# Reading a nanobody interface with a HicB family protein

A tryptophan follows two glycines along one strand of the target, placing the largest side chain beside residues that have none. This site belongs to a HicB family protein from unclassified Bosea, and the binder is a nanobody (VHH).

Target sequence, possibly a single domain: MQFVAVIEKEPRSLYGGWFPDVPGAISVGTTLDECVASARSSLLAWAVDALAQGERLPSARALQEIQADRDVKAARKRGAVFVAVPLKLWG

Starting nanobody: QVQLQESGGGLVQAGGSLRLSCAASGTDFSLLYMGWYRQAPGKEREFVAAIMWSGRTFYADSVKGRFTISRDNAKNTVYLQMNSLKPEDTAVYYCAVITGGLITGRGTDYWGQGTQVTVSS

Structure prediction before any mutation:
């Protein structure tokens, strides 16, 4: 399953990422690639903790579905990059 | 280096309000995510609230509707307005510049020294 990350660059510094469908997961990086790697790790850590507490994982919406969200539209106007981030729980 | 200075903690009766502040100072650094964690005696540190530089907010379920996080980017300061306080909110509240996992705070390098909030019944 894949969750879409919204990645934005603060003009003076770093990339920051968040997931419309996973409010508890965020990411940071000095480059886009590092921020995506951070997003993978944060998503996994969040999912492991959620399942350990007996919670269900949220639905993973496709890019076209999340773009209707007000927060996502605002981020898109600021030049956000959208990345599909896989969640791999086996292993 | 980043230094974080919390203020606004104290003793308050249940149902009351407090406003915490955290000013960030130091050399050139990014304030992408700032937020608050808390730790009660004998418990693990838990996430309370965070705010992105763009204004997007994140809250623990236990504080939604009661706590409001905000920031002033010109002052590099984050605020936590705590309303309808309960005895369960009693903890040391830590400000952080969040660089790791939001829920656990693991990987986060910059923490304040903490400010005590005590809510009496």
């Amino acid at each position: 399953m894949q969750f879409v990350a919204v990645i934005e660059k603060e003009p003076r510094s770093l990339y920051g990422g968040w997931f419309p469908d996973v409010p508890g997961a965020i990411s940071v990086g000095t480059t886009l690639d590092e921020c995506v790697a951070s997003a993978r790790s944060s998503l996994l850590a969040w999912a492991v903790d959620a399942l350990a507490q007996g919670e269900r994982l949220p639905s993973a919406r496709a890019l076209q579905e999340i773009q209707a969200d007000r927060d996502v539209k605002a981020a898109r106007k600021r030049g956000a990059v959208f990345v599909a981030v896989p969640l791999k729980l086996w292993g | 280096q980043v230094q974080l200075q919390e203020s606004g903690g104290g003793l308050v009766q249940a149902g009351g309000s407090l406003r915490l502040s955290c000013a960030a100072s130091g050399t050139d650094f990014s304030l992408l995510y700032m937020g608050w964690y808390r730790q009660a005696p004998g418990k693990e540190r838990e996430f309370v609230a965070a705010i992105m530089w763009s204004g997007r907010t994140f809250y623990a379920d236990s504080v939604k509707g009661r706590f409001t996080i905000s920031r002033d980017n010109a002052k590099n300061t984050v605020y936590l307005q705590m309303n309808s306080l309960k005895p369960e909110d009693t903890a040391v509240y830590y400000c952080a510049v969040i660089t790791g996992g939001l829920i656990t705070g693991r990987g986060t390098d910059y923490w304040g020294q903490g400010t005590q909030v005590t809510v009496s019944s």

Every structure and binding outcome here comes from computation, not from experiment. Numbering is sequential along each chain and follows no antibody scheme. Each step makes substitutions in the current lead, the best design so far, and is compared with it.

## Step 1: L102F

Binder L102, in CDR3, rests against target G24 and I26. Is L102F expected to increase affinity for the target?

Prediction: Yes, an increase is expected, and L102F is carried forward. The ring meets the same residues, while binder M52 loses contact with target E8. Phenylalanine may cover this patch more fully, but the contacts alone do not explain the gain.

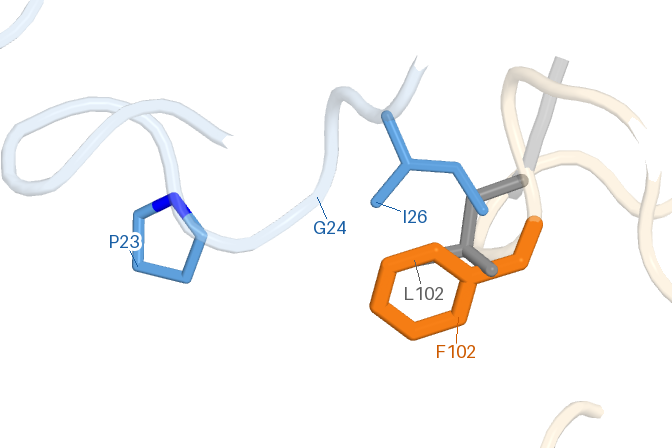
L102F beside target P23, G24 and I26, with the old side chain gray, the new one orange and target residues blue. Throughout, dashed lines are the polar contacts of just the one model drawn; the text goes by what most predictions agree on, which may be fewer bonds.

## Step 2: L31I and F102I

Binder L31, in CDR1, grazes target E10, and binder F102 lies against target G24 and I26. Relative to the current lead, is the L31I/F102I variant predicted to bind more tightly or more loosely?

Prediction: More loosely, so the lead stands. The variant cannot be placed reliably on the target. Isoleucine branches close to the backbone and may fit poorly, though either substitution could be responsible.

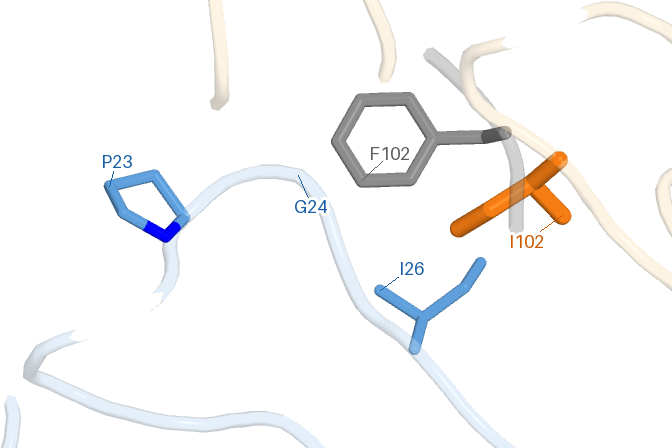
F102I laid onto the earlier design's pose, near target P23, G24 and I26.

## Step 3: S54R and R56M

In CDR2, binder S54 brushes target E8 and R78, while binder R56 leans on target W18 and forms a salt bridge with target D71. How should the S54R/R56M variant rank against the current lead in predicted binding?

Prediction: Below it, and neither substitution is kept. No dependable binding geometry emerges. Methionine cannot form the salt bridge, and the new arginine might repel target R78, but these effects are not separated here.

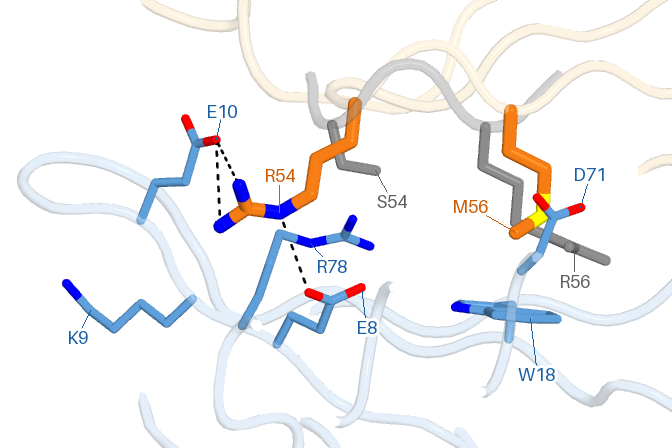
R56M and S54R with target E8, W18, D71 and R78.

## Step 4: Y33F and I103L

Binder Y33, in CDR1, contacts target G16, I26 and V28 and hydrogen-bonds to the backbone of target G17. Binder I103, in CDR3, touches target G24. Do Y33F and I103L confer improved recognition in the model?

Prediction: No, modelled recognition worsens, and the pair is dropped. The variant's placement is uncertain. Losing the hydrogen-bonding hydroxyl of tyrosine is a plausible cause, although I103L may contribute.

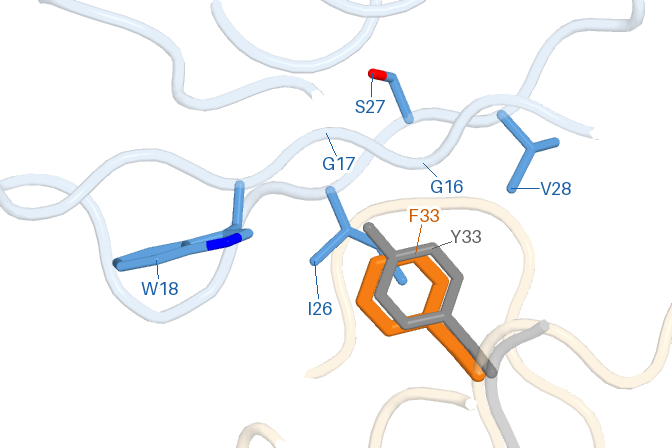
Y33F among target G16, G17, I26 and V28.

## Step 5: L32F and Y33M

Binder L32, in CDR1, sits against target E10 and L14, next to binder Y33 and its bond to target G17. Is predicted binding preserved, improved or reduced following L32F and Y33M?

Prediction: Greatly reduced, so the lead is unchanged. The model finds no convincing arrangement. Methionine lacks both the ring and the hydroxyl of tyrosine, and phenylalanine may crowd position 32; either could matter.

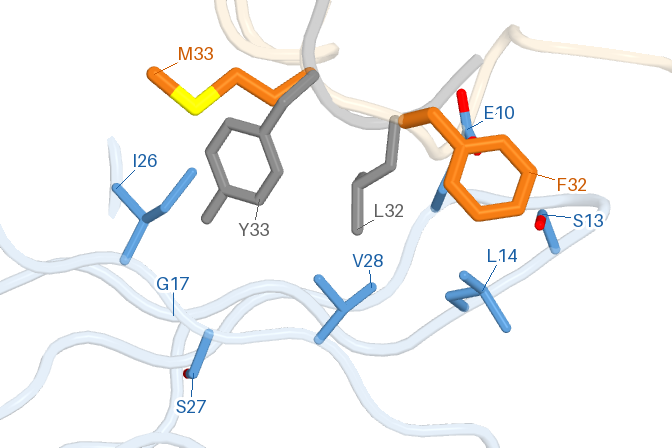
Y33M and L32F laid onto the earlier design's pose, near target E10, L14, G17, I26 and V28.

## Step 6: W53F and F102L

Binder W53, in CDR2, stretches along target E8, K9, E10 and P11, while binder F102 covers target G24 and I26. For the W53F/F102L variant, in which direction, if any, does computed binding move?

Prediction: It shows no clear change, and the lead stays. Binder F53 no longer reaches target P11, and binder L102 keeps the same partners. Binder M52 gains target E8 and G16, and binder S54 hydrogen-bonds to target E8. Since F102L reverses an earlier gain, the substitutions may offset each other.

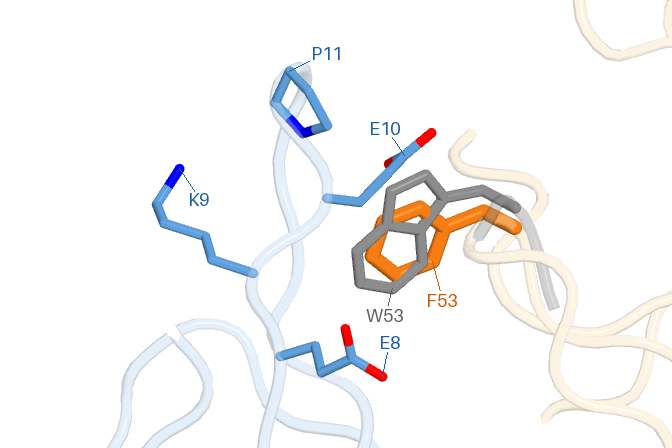
W53F alongside target E8, K9, E10 and P11.

## Step 7: T99I

Binder T99, in CDR3, only skims target V28. Is T99I expected to increase affinity?

Prediction: No; a decrease is expected, and threonine stays. The modelled complex is too uncertain for contacts to explain why. The threonine's hydroxyl or smaller size may help CDR3 hold its shape.

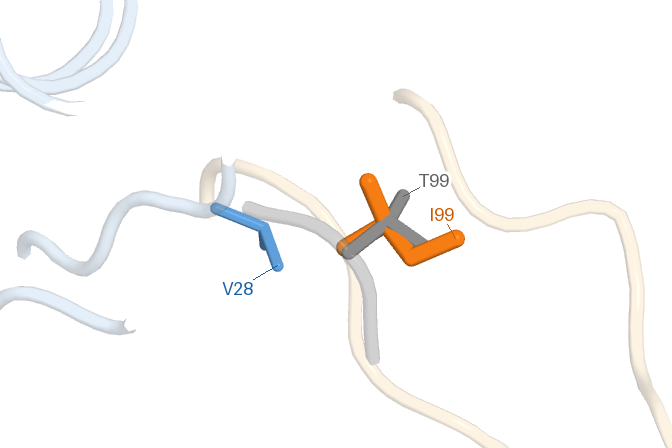
T99I laid onto the earlier design's pose, beside target V28.

## Step 8: I103D

Binder I103 rests on target G24. Relative to the current lead, is the I103D variant modelled as a tighter or a looser binder?

Prediction: Looser, so it is set aside. It adopts no trustworthy position on the target. A likely reason is the cost of stripping water from a negative charge beside a glycine, which offers no countercharge.

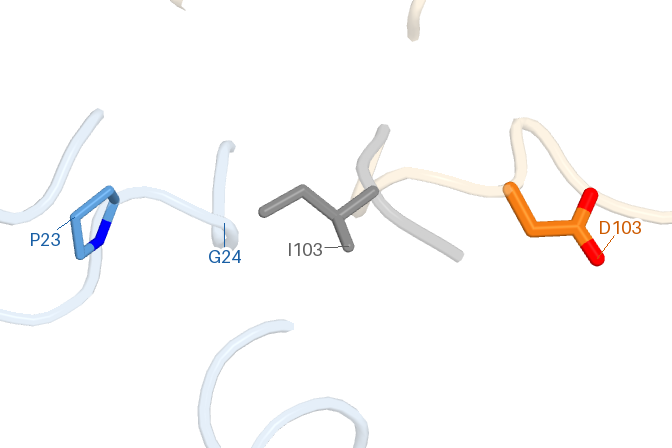
I103D laid onto the earlier design's pose, near target P23 and G24.

## Step 9: S30I and F58Y

Binder S30, in CDR1, has no lasting target contact in the current lead, and binder F58, in CDR2, just reaches target P23. Where should the S30I/F58Y variant rank in predicted binding?

Prediction: Above the lead, and both substitutions are carried forward. Binder I30 forms a backbone-to-backbone hydrogen bond with target R12, and binder Y58 settles against target P23, while binder W53 loses target P11. Isoleucine may help indirectly by positioning the main chain, but neither substitution can take sole credit.

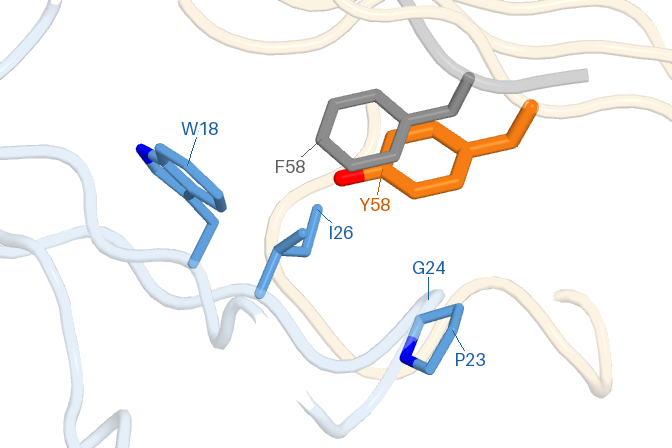
F58Y with target W18, P23, G24 and I26.

## Step 10: L32P and R106K

Binder L32 now touches target L14 and V28, whereas binder R106, in CDR3, has no regular partner on the target. Do L32P and R106K confer improved recognition in the model?

Prediction: Yes, modelled recognition improves, and both join the lead. Binder P32 keeps those contacts and adds target G16. Binder I30 gains target S13, and binder M52 gains target E8 and G16. Proline restricts the backbone and may hold CDR1 in a suitable shape. It seems the likelier cause because binder K106 stays unengaged, although it is not tested alone.

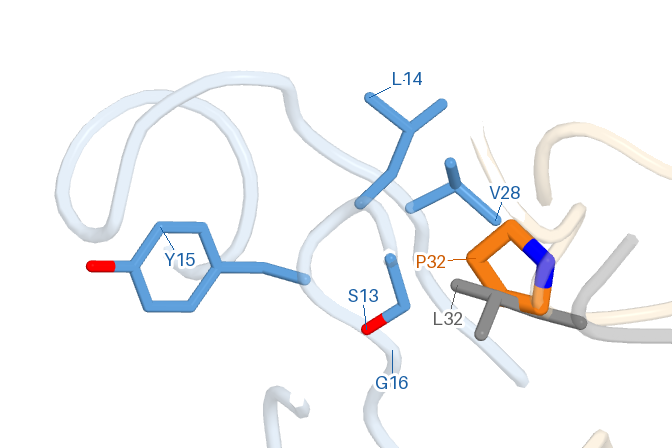
L32P facing target L14, Y15, G16 and V28.

## Step 11: R56S

Binder R56 lies against target W18 and pairs with the charge of target D71. Is predicted binding preserved, improved or reduced following R56S?

Prediction: Sharply reduced, so arginine stays. Serine makes no stable contact, and binder Y58 and F102 both lose target G24. Arginine probably suits this spot because its long chain covers the tryptophan ring while its positive tip reaches the aspartate. Serine can do neither.

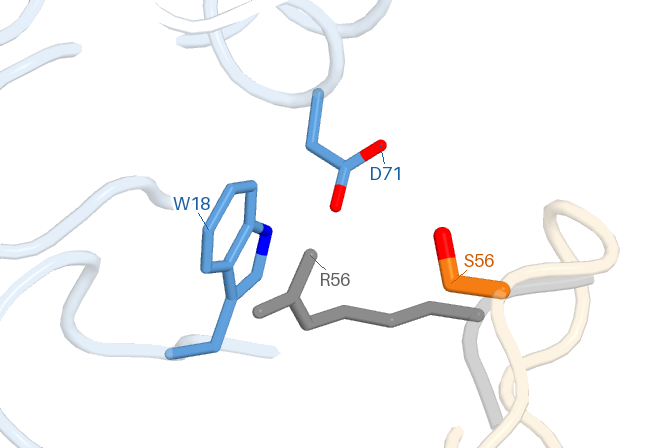
R56S beside target W18 and D71.

## Step 12: F102H

Binder F102 now contacts target G24, A25 and W46. Which way, if any, does F102H shift computed binding?

Prediction: Neither way to any clear extent, and phenylalanine remains. Histidine keeps these contacts and adds a hydrogen bond to the backbone of target P23. That bond may only repay the cost of taking a polar ring out of water.

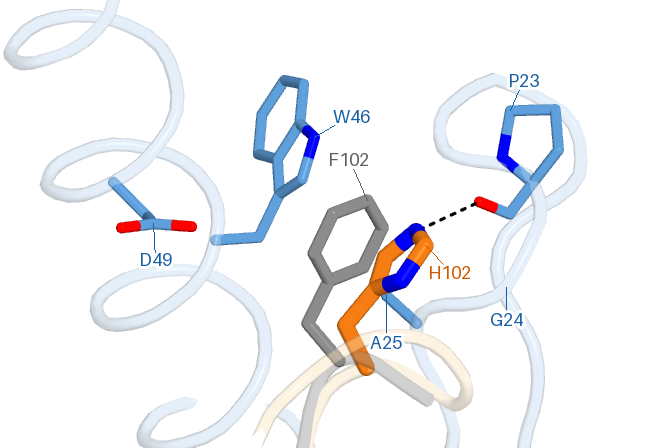
F102H near target P23, G24, A25 and W46.

## Step 13: W53F

Binder W53 lies along target E8, K9 and E10. Is W53F on its own expected to increase affinity?

Prediction: Yes, a large increase is expected, and the variant becomes the current lead. Binder F53 keeps these partners and adds target S13. Binder P32 gains target Y15, while binder Y33 loses target V28. The smaller ring may seat more closely against the target loop. In step 6, F102L or the different surrounding residues may have hidden this benefit.

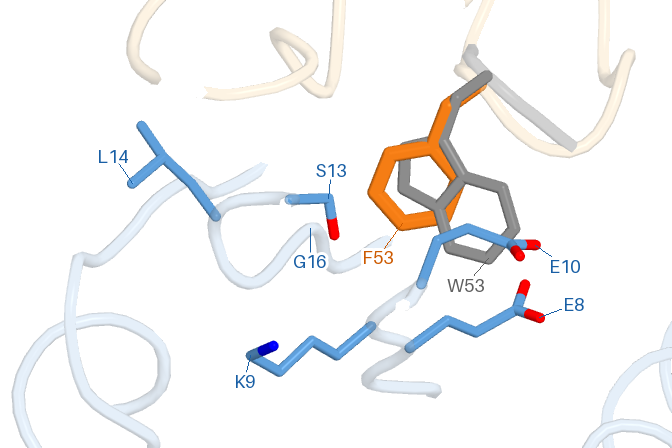
W53F with target E8, K9, E10 and S13.

## Step 14: I98M

Binder I98, in CDR3, presses against target I26. How should the I98M variant rank against the current lead in predicted binding?

Prediction: About level, so isoleucine is retained. Methionine makes only glancing contact with target I26 and V28, suggesting that close packing here is not critical.

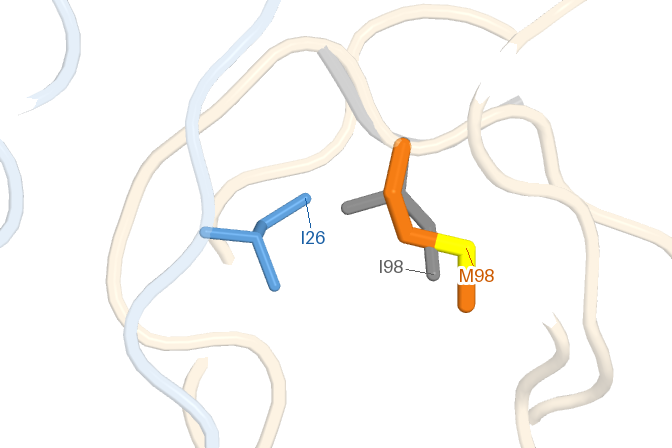
I98M next to target I26.

## Step 15: F29Y

Binder F29, in CDR1, covers target S13 and L14. Does F29Y confer improved recognition in the model?

Prediction: No; modelled recognition is essentially unaffected, and the lead stands. Tyrosine touches the same residues, so the shared ring probably does the work and the hydroxyl adds little.

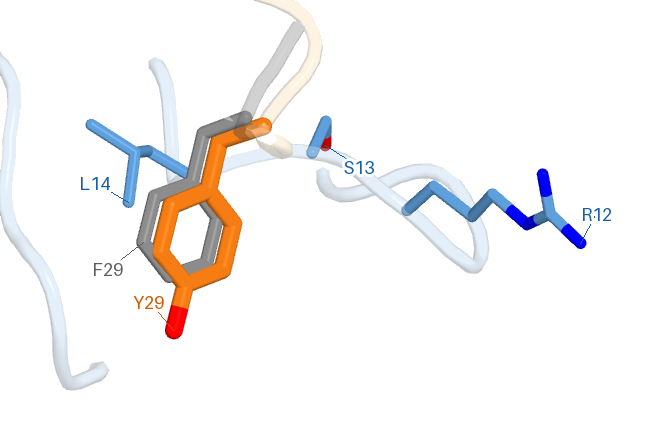
F29Y beside target R12, S13 and L14.

## Step 16: I103N

Binder I103 now contacts target G24 and I26 and shares a backbone hydrogen bond with that glycine. Is predicted binding preserved, improved or reduced following I103N?

Prediction: Roughly preserved, and the substitution is not adopted. Asparagine disengages, binder Y58 loses target G24, and binder G101 loses its hydrogen bonds to target I26 and S42. In exchange, binder T99 meets target V28, while binder F102 touches target I26 and bonds backbone to backbone with target G24. CDR3 appears to rearrange around a neutral polar residue, something aspartate's charge or the earlier lead may have prevented in step 8.

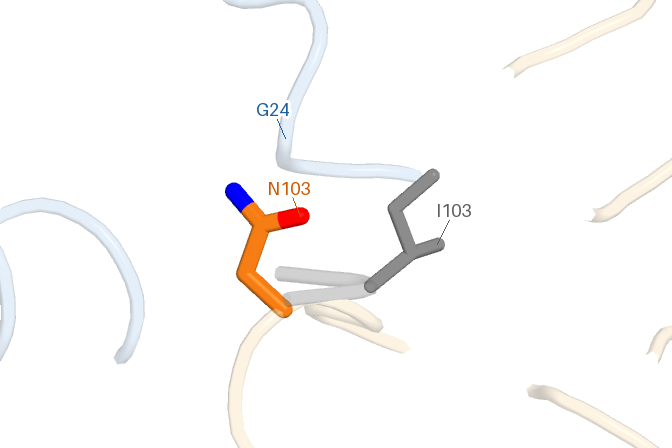
I103N near target G24, with the old binder laid onto the new pose.

## Step 17: I30Y and G100M

Binder I30 touches target R12 and S13 and forms backbone hydrogen bonds with target R12 and L14. Binder G100, in CDR3, lightly brushes target I26, S27, V28, S38 and S42. In which direction, if any, do I30Y and G100M move computed binding?

Prediction: Downward, and both are discarded. Binder Y30 keeps its contacts except the bond to target L14, and binder M100 merely grazes target I26, S38 and S42. Binder P32 loses target Y15, while binder Y33 regains target V28. Added bulk at either position may displace a loop.

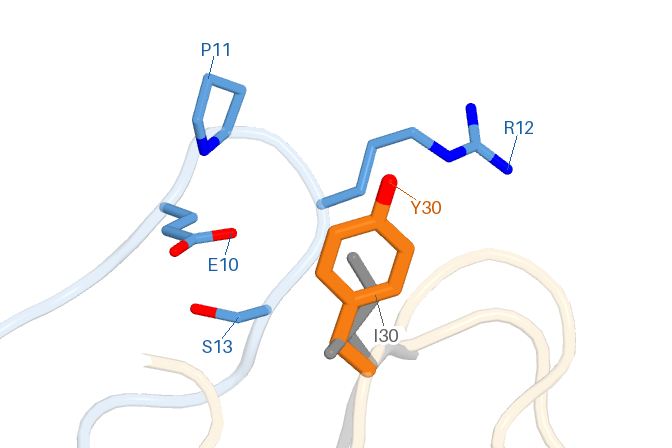
I30Y alongside target E10, P11, R12 and S13.

## Step 18: F102Q

Binder F102 sits against target G24 and W46. Is F102Q expected to increase affinity?

Prediction: No; little change is expected, and phenylalanine is kept. Glutamine holds on to target W46 but loses target G24, suggesting that this lead does not depend on a ring here.

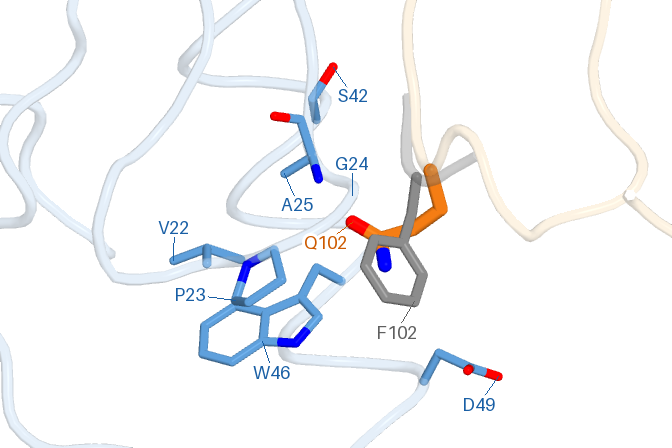
F102Q among target P23, G24, A25 and W46.

## The resulting design

The best design overall is the lead from step 13, carrying S30I, L32P, W53F, F58Y, L102F and R106K. Its predicted binding is far better than that of the starting nanobody, and its interface is modelled with confidence.

Final sequence: QVQLQESGGGLVQAGGSLRLSCAASGTDFILPYMGWYRQAPGKEREFVAAIMFSGRTYYADSVKGRFTISRDNAKNTVYLQMNSLKPEDTAVYYCAVITGGFITGKGTDYWGQGTQVTVSS

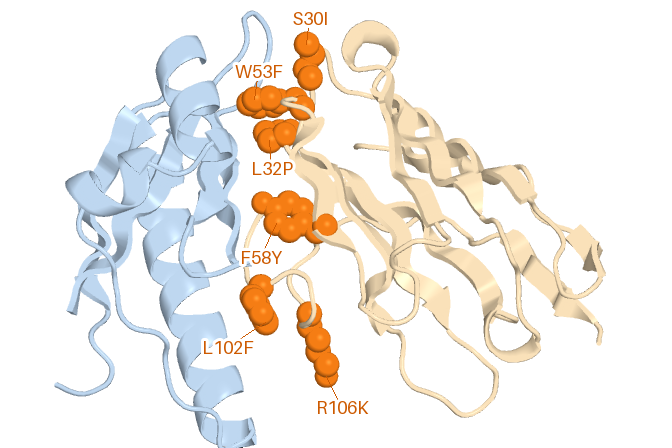
The whole final complex, with the target pale blue, the binder pale orange and side chains that differ from the start as orange spheres.

## What this target wants from a binder

The clearest predicted preferences lie in CDR2: arginine at binder position 56, spanning target W18 and D71, and phenylalanine over tryptophan at 53, against target E8 to E10 and S13. Binder M52 adds packing against target E8, G16 and W18, and binder Y58 against target G24.

In CDR1, the predictions favor an aromatic ring at 29, isoleucine at 30 with its backbone bonded to target R12 and L14, proline at 32 over target L14 to G16, and tyrosine at 33 bonded to target G17. The evidence for binder positions 30, 32, 33 and 58 comes only from paired substitutions.

CDR3 meets target G24, I26 and S42 partly through backbone hydrogen bonds, which may explain its tolerance. Phenylalanine is favored over leucine at binder position 102, though later leads accept histidine or glutamine there, as well as methionine at 98 and asparagine at 103.

The predictions argue against serine at binder position 56, isoleucine at 99 and aspartate at 103. Less certainly, they also disfavor replacing binder Y33, pairing isoleucines at 31 and 102, and enlarging positions 30 and 100 together.